# Fitting a minibinder to a Listeria acetyltransferase

Charged side chains and exposed backbone make an awkward surface to bind. Burying either means displacing water, a cost the binder must repay with well-placed polar partners and close nonpolar contact. Our site, on a GNAT-family acetyltransferase from Listeria grayi, offers both, spread mostly over strands and loops.

The target sequence: MELQIFQGKTEEKQQVENYLLENTEFTAHPKELIGKDKPERALIKIIVDQELVGFFALDENAMTEFCGEAHLVIRALSISEAHRRKYYAKEALEALPAFVGQHFPKAEVLILAVNHANENGQKLYQKVGFHDTTQRKIGKLGEQFIFKKALG

The starting 68-residue minibinder: QSMSSAERAEAAARLEEALREIARALGYLARVPAGNLSEETRRRLEERFARLFDRLHALTGDEDSDWQ

In silico complex, binder last:
């Protein structure tokens, strides 16, 4: 498994177009992310055997109300429904600290907001070392829990 | 004239507080027996939540808040 920064090349856009994700209750299809260019955002591909199996965004310092340290916000993590192994999300999150150390060396914290209703996501993030900060925010689907993982 | 950044932040904080109160009430209603009154109350709260959240979203521009 390898994490790679999405560069916007034609082949990459084609892989995103072919990306199967029908259930977007707690995430966004990668095509939605490609249309939203932000200076603080890097789009990250999850690659297994040269195939795009997953996708997410890292937003630099986008949750300062919850974190005073230099941080990266994880957004819109998904695994393609064409790739049925649920361990890919766990494996990607386990590989992420080393990837961040290489590409975002100033970052000290990984942070995210997970919906109260997304119990599977909460369990996944806790398994890979995120903790519930007890801080909360409100999203479109109701209350979200703020989770953090220290880097280093 | 548009709101200042301080005015937007204060309005957003008030909307967030109201949304938390509605979410708490909806959580309580999920635990009581279903009935015509409780279903009408739930529907009214859901509609109010949607309206207030649209206003919060317009103030903050945080389109990614539900992406987890």
């Amino acid at each position: 498994m390898e994490l790679q920064i999405f560069q916007g090349k034609t082949e990459e856009k084609q892989q995103v177009e072919n990306y199967l994700l029908e259930n977007t209750e707690f995430t966004a299809h990668p095509k939605e992310l490609i249309g939203k260019d932000k200076p603080e955002r890097a789009l990250i591909k999850i690659i297994v055997d040269q195939e795009l199996v997953g996708f997410f965004a890292l937003d630099e310092n986008a949750m300062t109300e919850f974190c005073g340290e230099a941080h990266l916000v994880i957004r819109a993590l998904s695994i393609s429904e064409a790739h049925r192994r649920k361990y890919y999300a766990k494996e990607a999150l386990e590989a992420l600290p080393a990837f961040v150390g290489q590409h975002f060396p100033k970052a000290e914290v990984l942070i995210l907001a997970v919906n109260h209703a997304n119990e599977n996501g909460q369990k996944l993030y806790q398994k890979v070392g995120f903790h519930d900060t007890t801080q909360r925010k409100i999203g479109k689907l109701g209350e979200q829990f703020i989770f953090k993982k220290a880097l280093g | 004239q548009s709101m200042s950044s301080a005015e937007r932040a204060e309005a957003a904080a008030r909307l967030e507080e109201a949304l938390r109160e509605i979410a708490r009430a909806l959580g309580y209603l999920a635990r009581v027996p279903a009935g015509n009154l409780s279903e009408e109350t739930r529907r009214r709260l859901e509609e109010r939540f949607a309206r207030l959240f649209d206003r919060l979203h317009a103030l903050t521009g945080d389109e990614d808040s539900d992406w987890q």

All structures and binding outcomes here are computed, not measured.

The binder has two helices, a connecting loop and an acidic tail. Its L19, R20, F49 and F53 gather around target I138, while the tail pairs with basic residues and target backbone. Each mutant is built on, and compared with, the best design so far, called the reference.

## 1. L19Q+F49L

Is L19Q+F49L a predicted gain, loss or neutral change for binding?

Result: a loss. In the reference, binder L19 on helix 1 and F49 on helix 2 both touch target I138, and F49 also reaches K140. The mutant cannot be placed reliably. A polar glutamine and a smaller leucine may weaken this nonpolar cluster, though their effects cannot be separated.

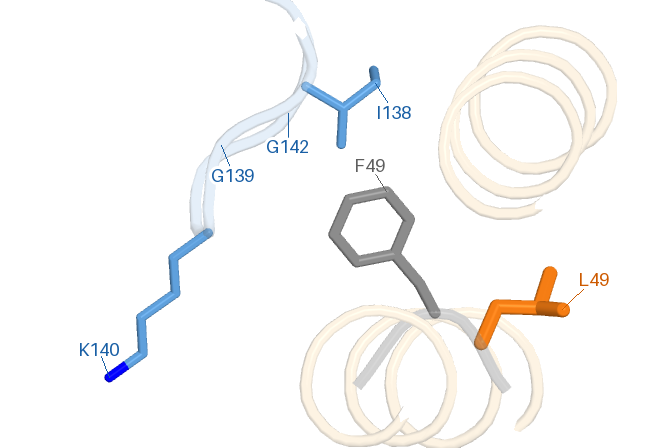
F49L laid onto the earlier pose near I138, G139, K140 and G142, with the old side chain gray, the new one orange and target residues blue. These views use one predicted model apiece and draw its polar contacts as dashes; a bond that most other predictions lack is treated as absent in the text.

## 2. L59V

True or false: L59V is predicted to favor binding.

Result: false; it is about neutral. Neither leucine nor valine makes lasting target contact from this helix 2 position, which probably explains the tolerance.

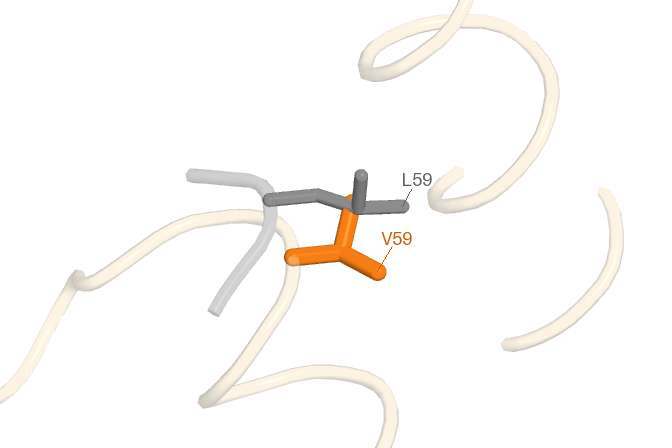
L59V, with no target residue close enough to draw.

## 3. F53D+W67H

Suppose I want to order F53D+W67H. Is it expected to bind better or worse?

Result: worse. Binder F53, on helix 2, lies against target I138, G139 and K140. In the tail, W67 touches target A28, L33, K36 and A76. With both large aromatics replaced by smaller, more polar groups, no dependable pose emerges. Either substitution could be responsible.

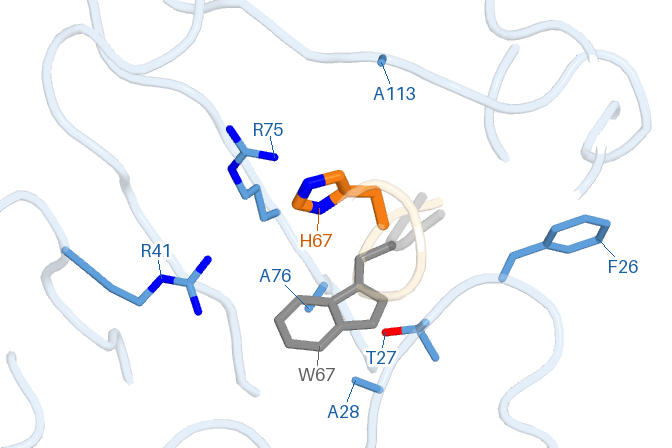
W67H near target F26, T27, A28, R41, R75, A76 and A113.

## 4. E63P

Does E63P leave predicted affinity intact?

Result: no, it drops. Binder E63 forms a salt bridge from the tail to target K36, and the mutant's placement is uncertain. Proline removes the charge and restricts the backbone, either of which might unsettle the tail.

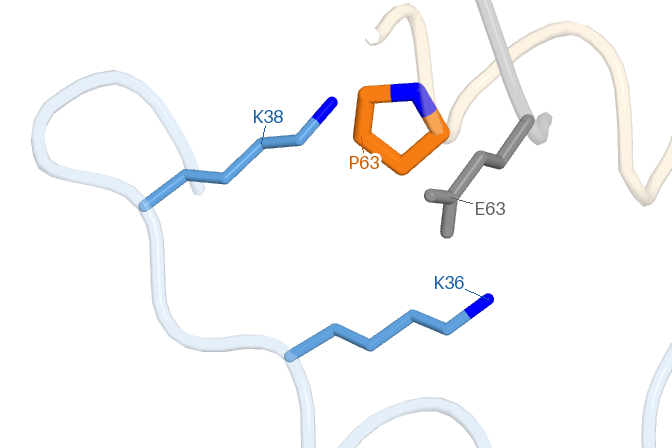
E63P near target K36 and K38.

## 5. F53Q

How should we label F53Q: predicted gain, loss or neutral?

Result: loss. This time binder position 53 changes alone, and again no reliable complex forms. A flexible, polar glutamine seems a poor replacement for the ring covering target I138, G139 and K140.

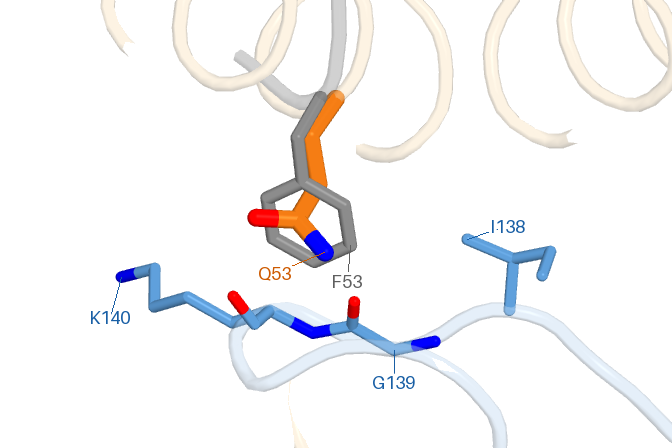
F53Q beside target I138, G139 and K140.

## 6. F53V

True or false: F53V should favor binding in the model.

Result: false; it disfavors binding. Valine is nonpolar, yet it too leaves the pose unresolved. Hydrophobicity alone appears insufficient: covering the target's glycine-containing loop may take the reach and flat face of a ring.

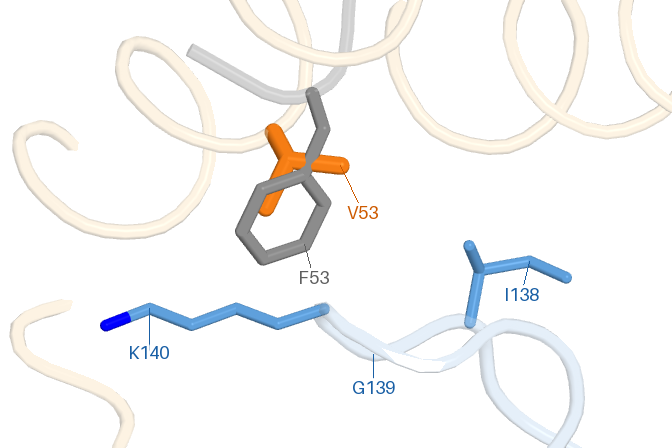
F53V beside target I138, G139 and K140.

## 7. L29V

If I order L29V, should I expect better or worse binding?

Result: better, by prediction. In the binder's connecting loop, L29 has no steady partner, whereas V29 touches target E143. Neighboring Y28 gains backbone hydrogen bonds to target H116 and E143, plus contact with G142, although the tail's Q68 loses a bond to N115. The shorter, branched side chain may help the loop settle against the target strand. L29V joins the reference.

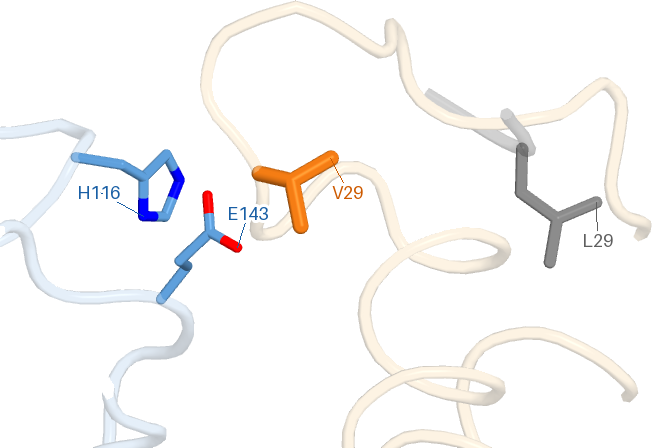
L29V near target H116 and E143, with the old binder laid onto the new pose.

## 8. F53Y

Does predicted affinity survive F53Y?

Result: yes, it is about unchanged. Tyrosine rests on target G139 and K140, just as phenylalanine does in this reference. Alongside the glutamine and valine mutants, this suggests that the ring is what matters. The reference keeps F53.

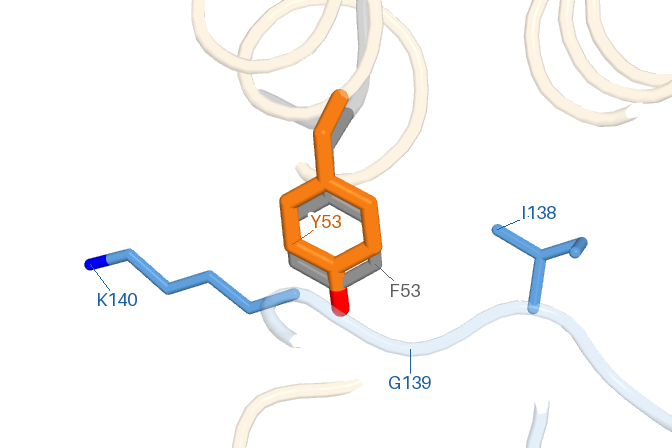
F53Y beside target I138, G139 and K140.

## 9. E16N+D62E

Gain, loss or neutral: what is predicted for E16N+D62E?

Result: loss. On helix 1, asparagine only grazes target I138, as E16 does. In the tail, E62 keeps the salt bridge to target K137 but also comes close to target E65. Repulsion between these acids is plausible, though neither substitution is tested alone.

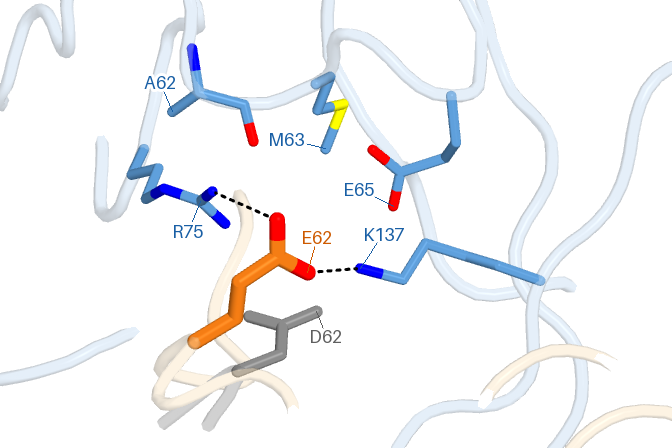
D62E near target A62, M63, E65, R75 and K137.

## 10. V29N

True or false: V29N favors predicted binding.

Result: false; it disfavors it. Binder N29 keeps contact with target E143 and adds hydrogen bonds to H116 and the E143 backbone, while binder R31 gains a salt bridge to E119. However, Y28 loses its own bonds to H116 and E143, and R20 leaves I138. The new bonds seem to replace existing ones, perhaps in a less favorable loop arrangement.

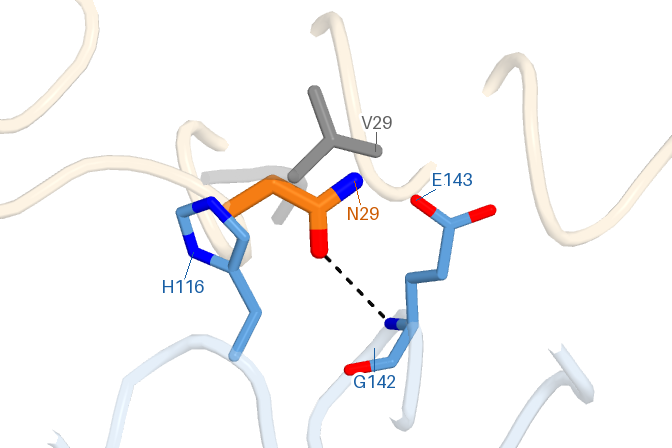
V29N near target H116, G142 and E143.

## 11. E16Q

Is E16Q worth ordering: is it predicted to bind better or worse?

Result: far better. Where binder E16 only brushes target I138, Q16 sits against it and hydrogen-bonds to its backbone. Glutamine keeps glutamate's length, sheds the charge and can donate a hydrogen bond, which likely suits this spot. Elsewhere, binder A30 engages target H116 and E143, and D62 gains a salt bridge to R75. E16Q is carried forward.

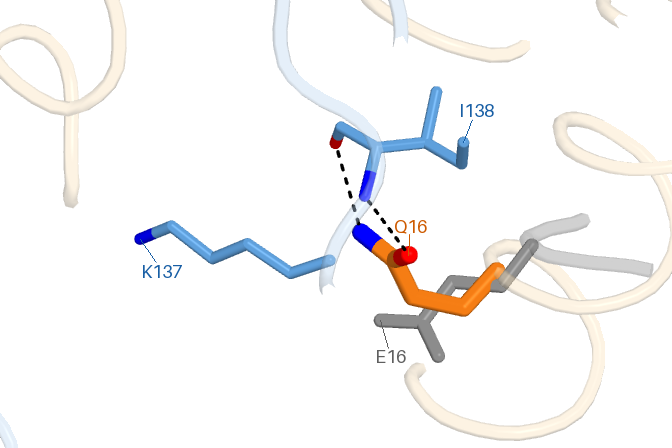
E16Q beside target K137 and I138.

## 12. Q16I+W67K

Does Q16I+W67K preserve predicted affinity?

Result: no, it falls sharply. Binder I16 loses both the hydrogen bond and the contact with target I138. K67 finds backbone partners at target T24 and T27 but gives up tryptophan's side-chain contacts with L33 and A76. Binder R20 also loses a salt bridge to E143, and A30 detaches from H116 and E143. Both substitutions may contribute.

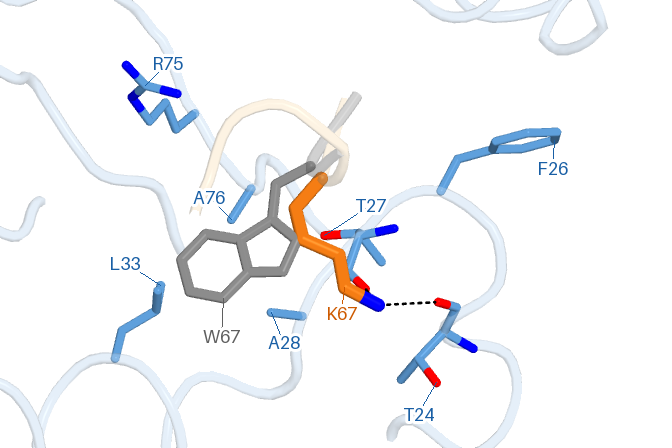
W67K near target T24, F26, T27, A28, L33, R75 and A76.

## 13. F49Y

Does F49Y count as a predicted gain, loss or neutral change?

Result: a loss. Binder Y49 keeps contact with target I138 and hydrogen-bonds to the backbone of G139 and G142, but no longer rests on K140. Meanwhile, Q16 loses its bond to I138, and R20 loses both I138 and E143. Accommodating the hydroxyl appears to cost helix 1 some of its grip in this reference.

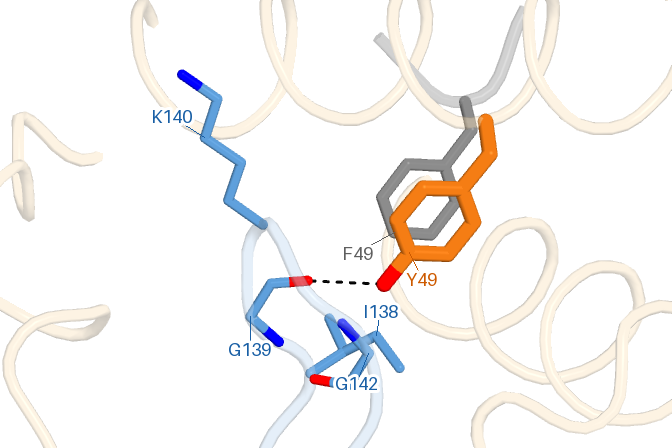
F49Y beside target I138, G139, K140 and G142.

## 14. D66T

True or false: the model favors binding with D66T.

Result: false; it strongly disfavors it. The tail's D66 lies against target G139 and K140 and hydrogen-bonds to the K140 backbone. T66 sits elsewhere, by target F26, T27 and N118. Binder A30 loses H116 and E143, and F49 loses K140. The aspartate may help hold the tail in a position that supports the wider interface.

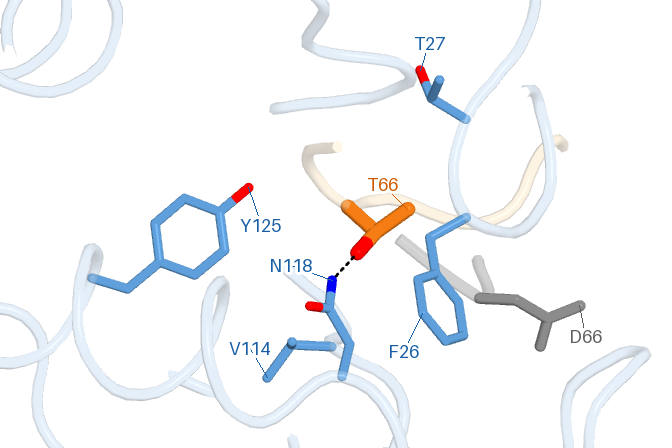
D66T near target F26, T27, V114, N118 and Y125, with the old binder laid onto the new pose.

## 15. F49M

Would an order of F49M bring better or worse predicted binding?

Result: worse. Binder F49 lies against target I138 and K140, but methionine only skims I138 and G139. Binder A23 and F53 pick up contact with I138, while Y28 loses its bond to H116. A flexible chain probably fills this space less well than a ring.

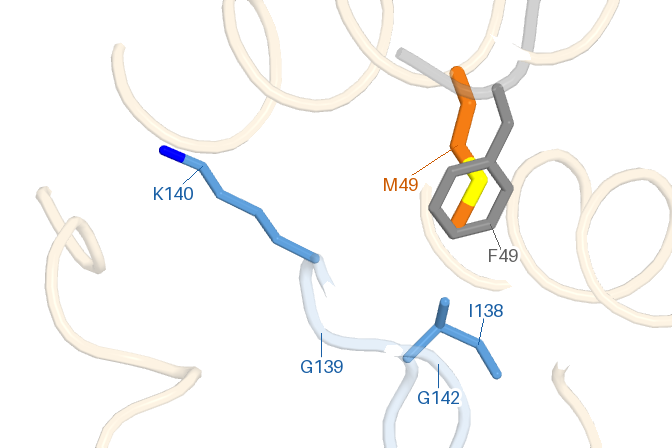
F49M beside target I138, G139, K140 and G142.

## 16. V29T+A30F

Is predicted affinity intact after V29T+A30F?

Result: no, it drops steeply. In the reference, binder V29 touches target E143, while A30 nestles by H116 and F145 and bonds to E143 through its backbone. The mutant has no trustworthy pose. Phenylalanine may crowd the site, or threonine's hydroxyl may disturb the loop; the pair cannot tell us which.

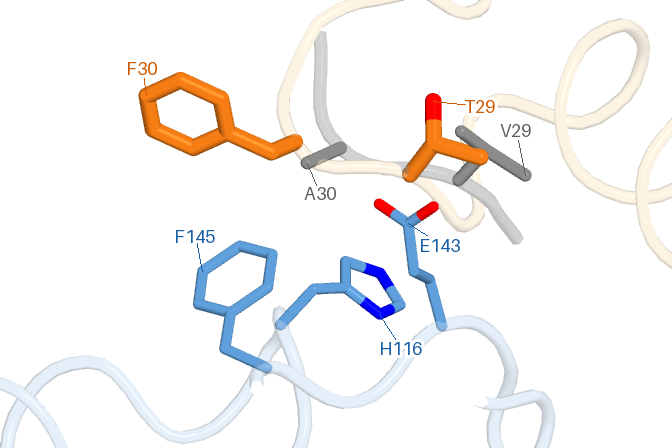
V29T+A30F near target H116, E143 and F145.

## 17. R20W+F49Y

Is R20W+F49Y predicted to be a gain, a loss or neutral?

Result: a gain. Binder W20 gives up arginine's salt bridge to target E143 but spreads across R136, K137, I138 and E143. Y49 bonds to the G139 and G142 backbone, this time keeping contact with K140. These changes come despite the loss of the Q16 bond to I138 and the D62 salt bridge to R75.

Since F49Y alone scores as a predicted loss, tryptophan makes the difference between those two mutants, plausibly by covering the nonpolar stems of charged side chains. R20W is never tested alone, so whether Y49 helps remains open. Both are kept.

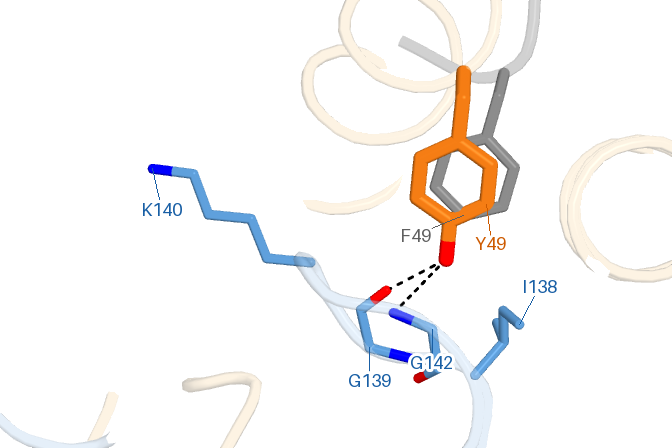
The F49Y substitution of R20W+F49Y, beside target I138, G139, K140 and G142.

## What this target wants

The best design carries E16Q+R20W+L29V+F49Y. It has a confidently modelled interface and is predicted to bind far better than the start.

Its sequence: QSMSSAERAEAAARLQEALWEIARALGYVARVPAGNLSEETRRRLEERYARLFDRLHALTGDEDSDWQ

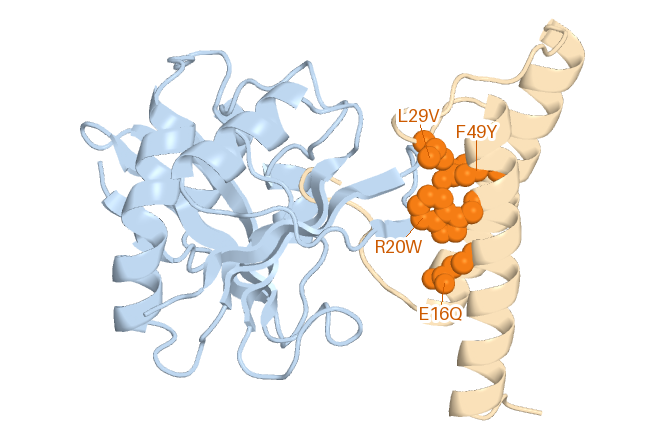
The final complex, with the target pale blue, the binder pale orange and side chains that differ from the start shown as orange spheres.

The predictions favor broad, mostly nonpolar cover over target I138 and the adjoining loop. Binder L19, W20, Y49 and F53 provide it. Position 53 accepts phenylalanine or tyrosine, but not glutamine or valine. Position 49 does better with phenylalanine than methionine, and tyrosine appears in an improved design only alongside W20. At position 16, glutamine is favored over glutamate, although its hydrogen bond does not persist.

In the connecting loop, the predictions favor compact V29 and A30, with the Y28 and A30 backbone bonding to target E143.

The tail's partners shift between models, so its exact contacts are less certain. In the final pose, binder E63 pairs with target K38 and R41, D64 and D66 bond to target backbone, and W67 touches T27 and L77. The predictions favor keeping the tail's acids and tryptophan, and avoiding proline at 63 and threonine at 66. They also caution against new hydrogen bonds that come at the expense of a neighbor's contacts.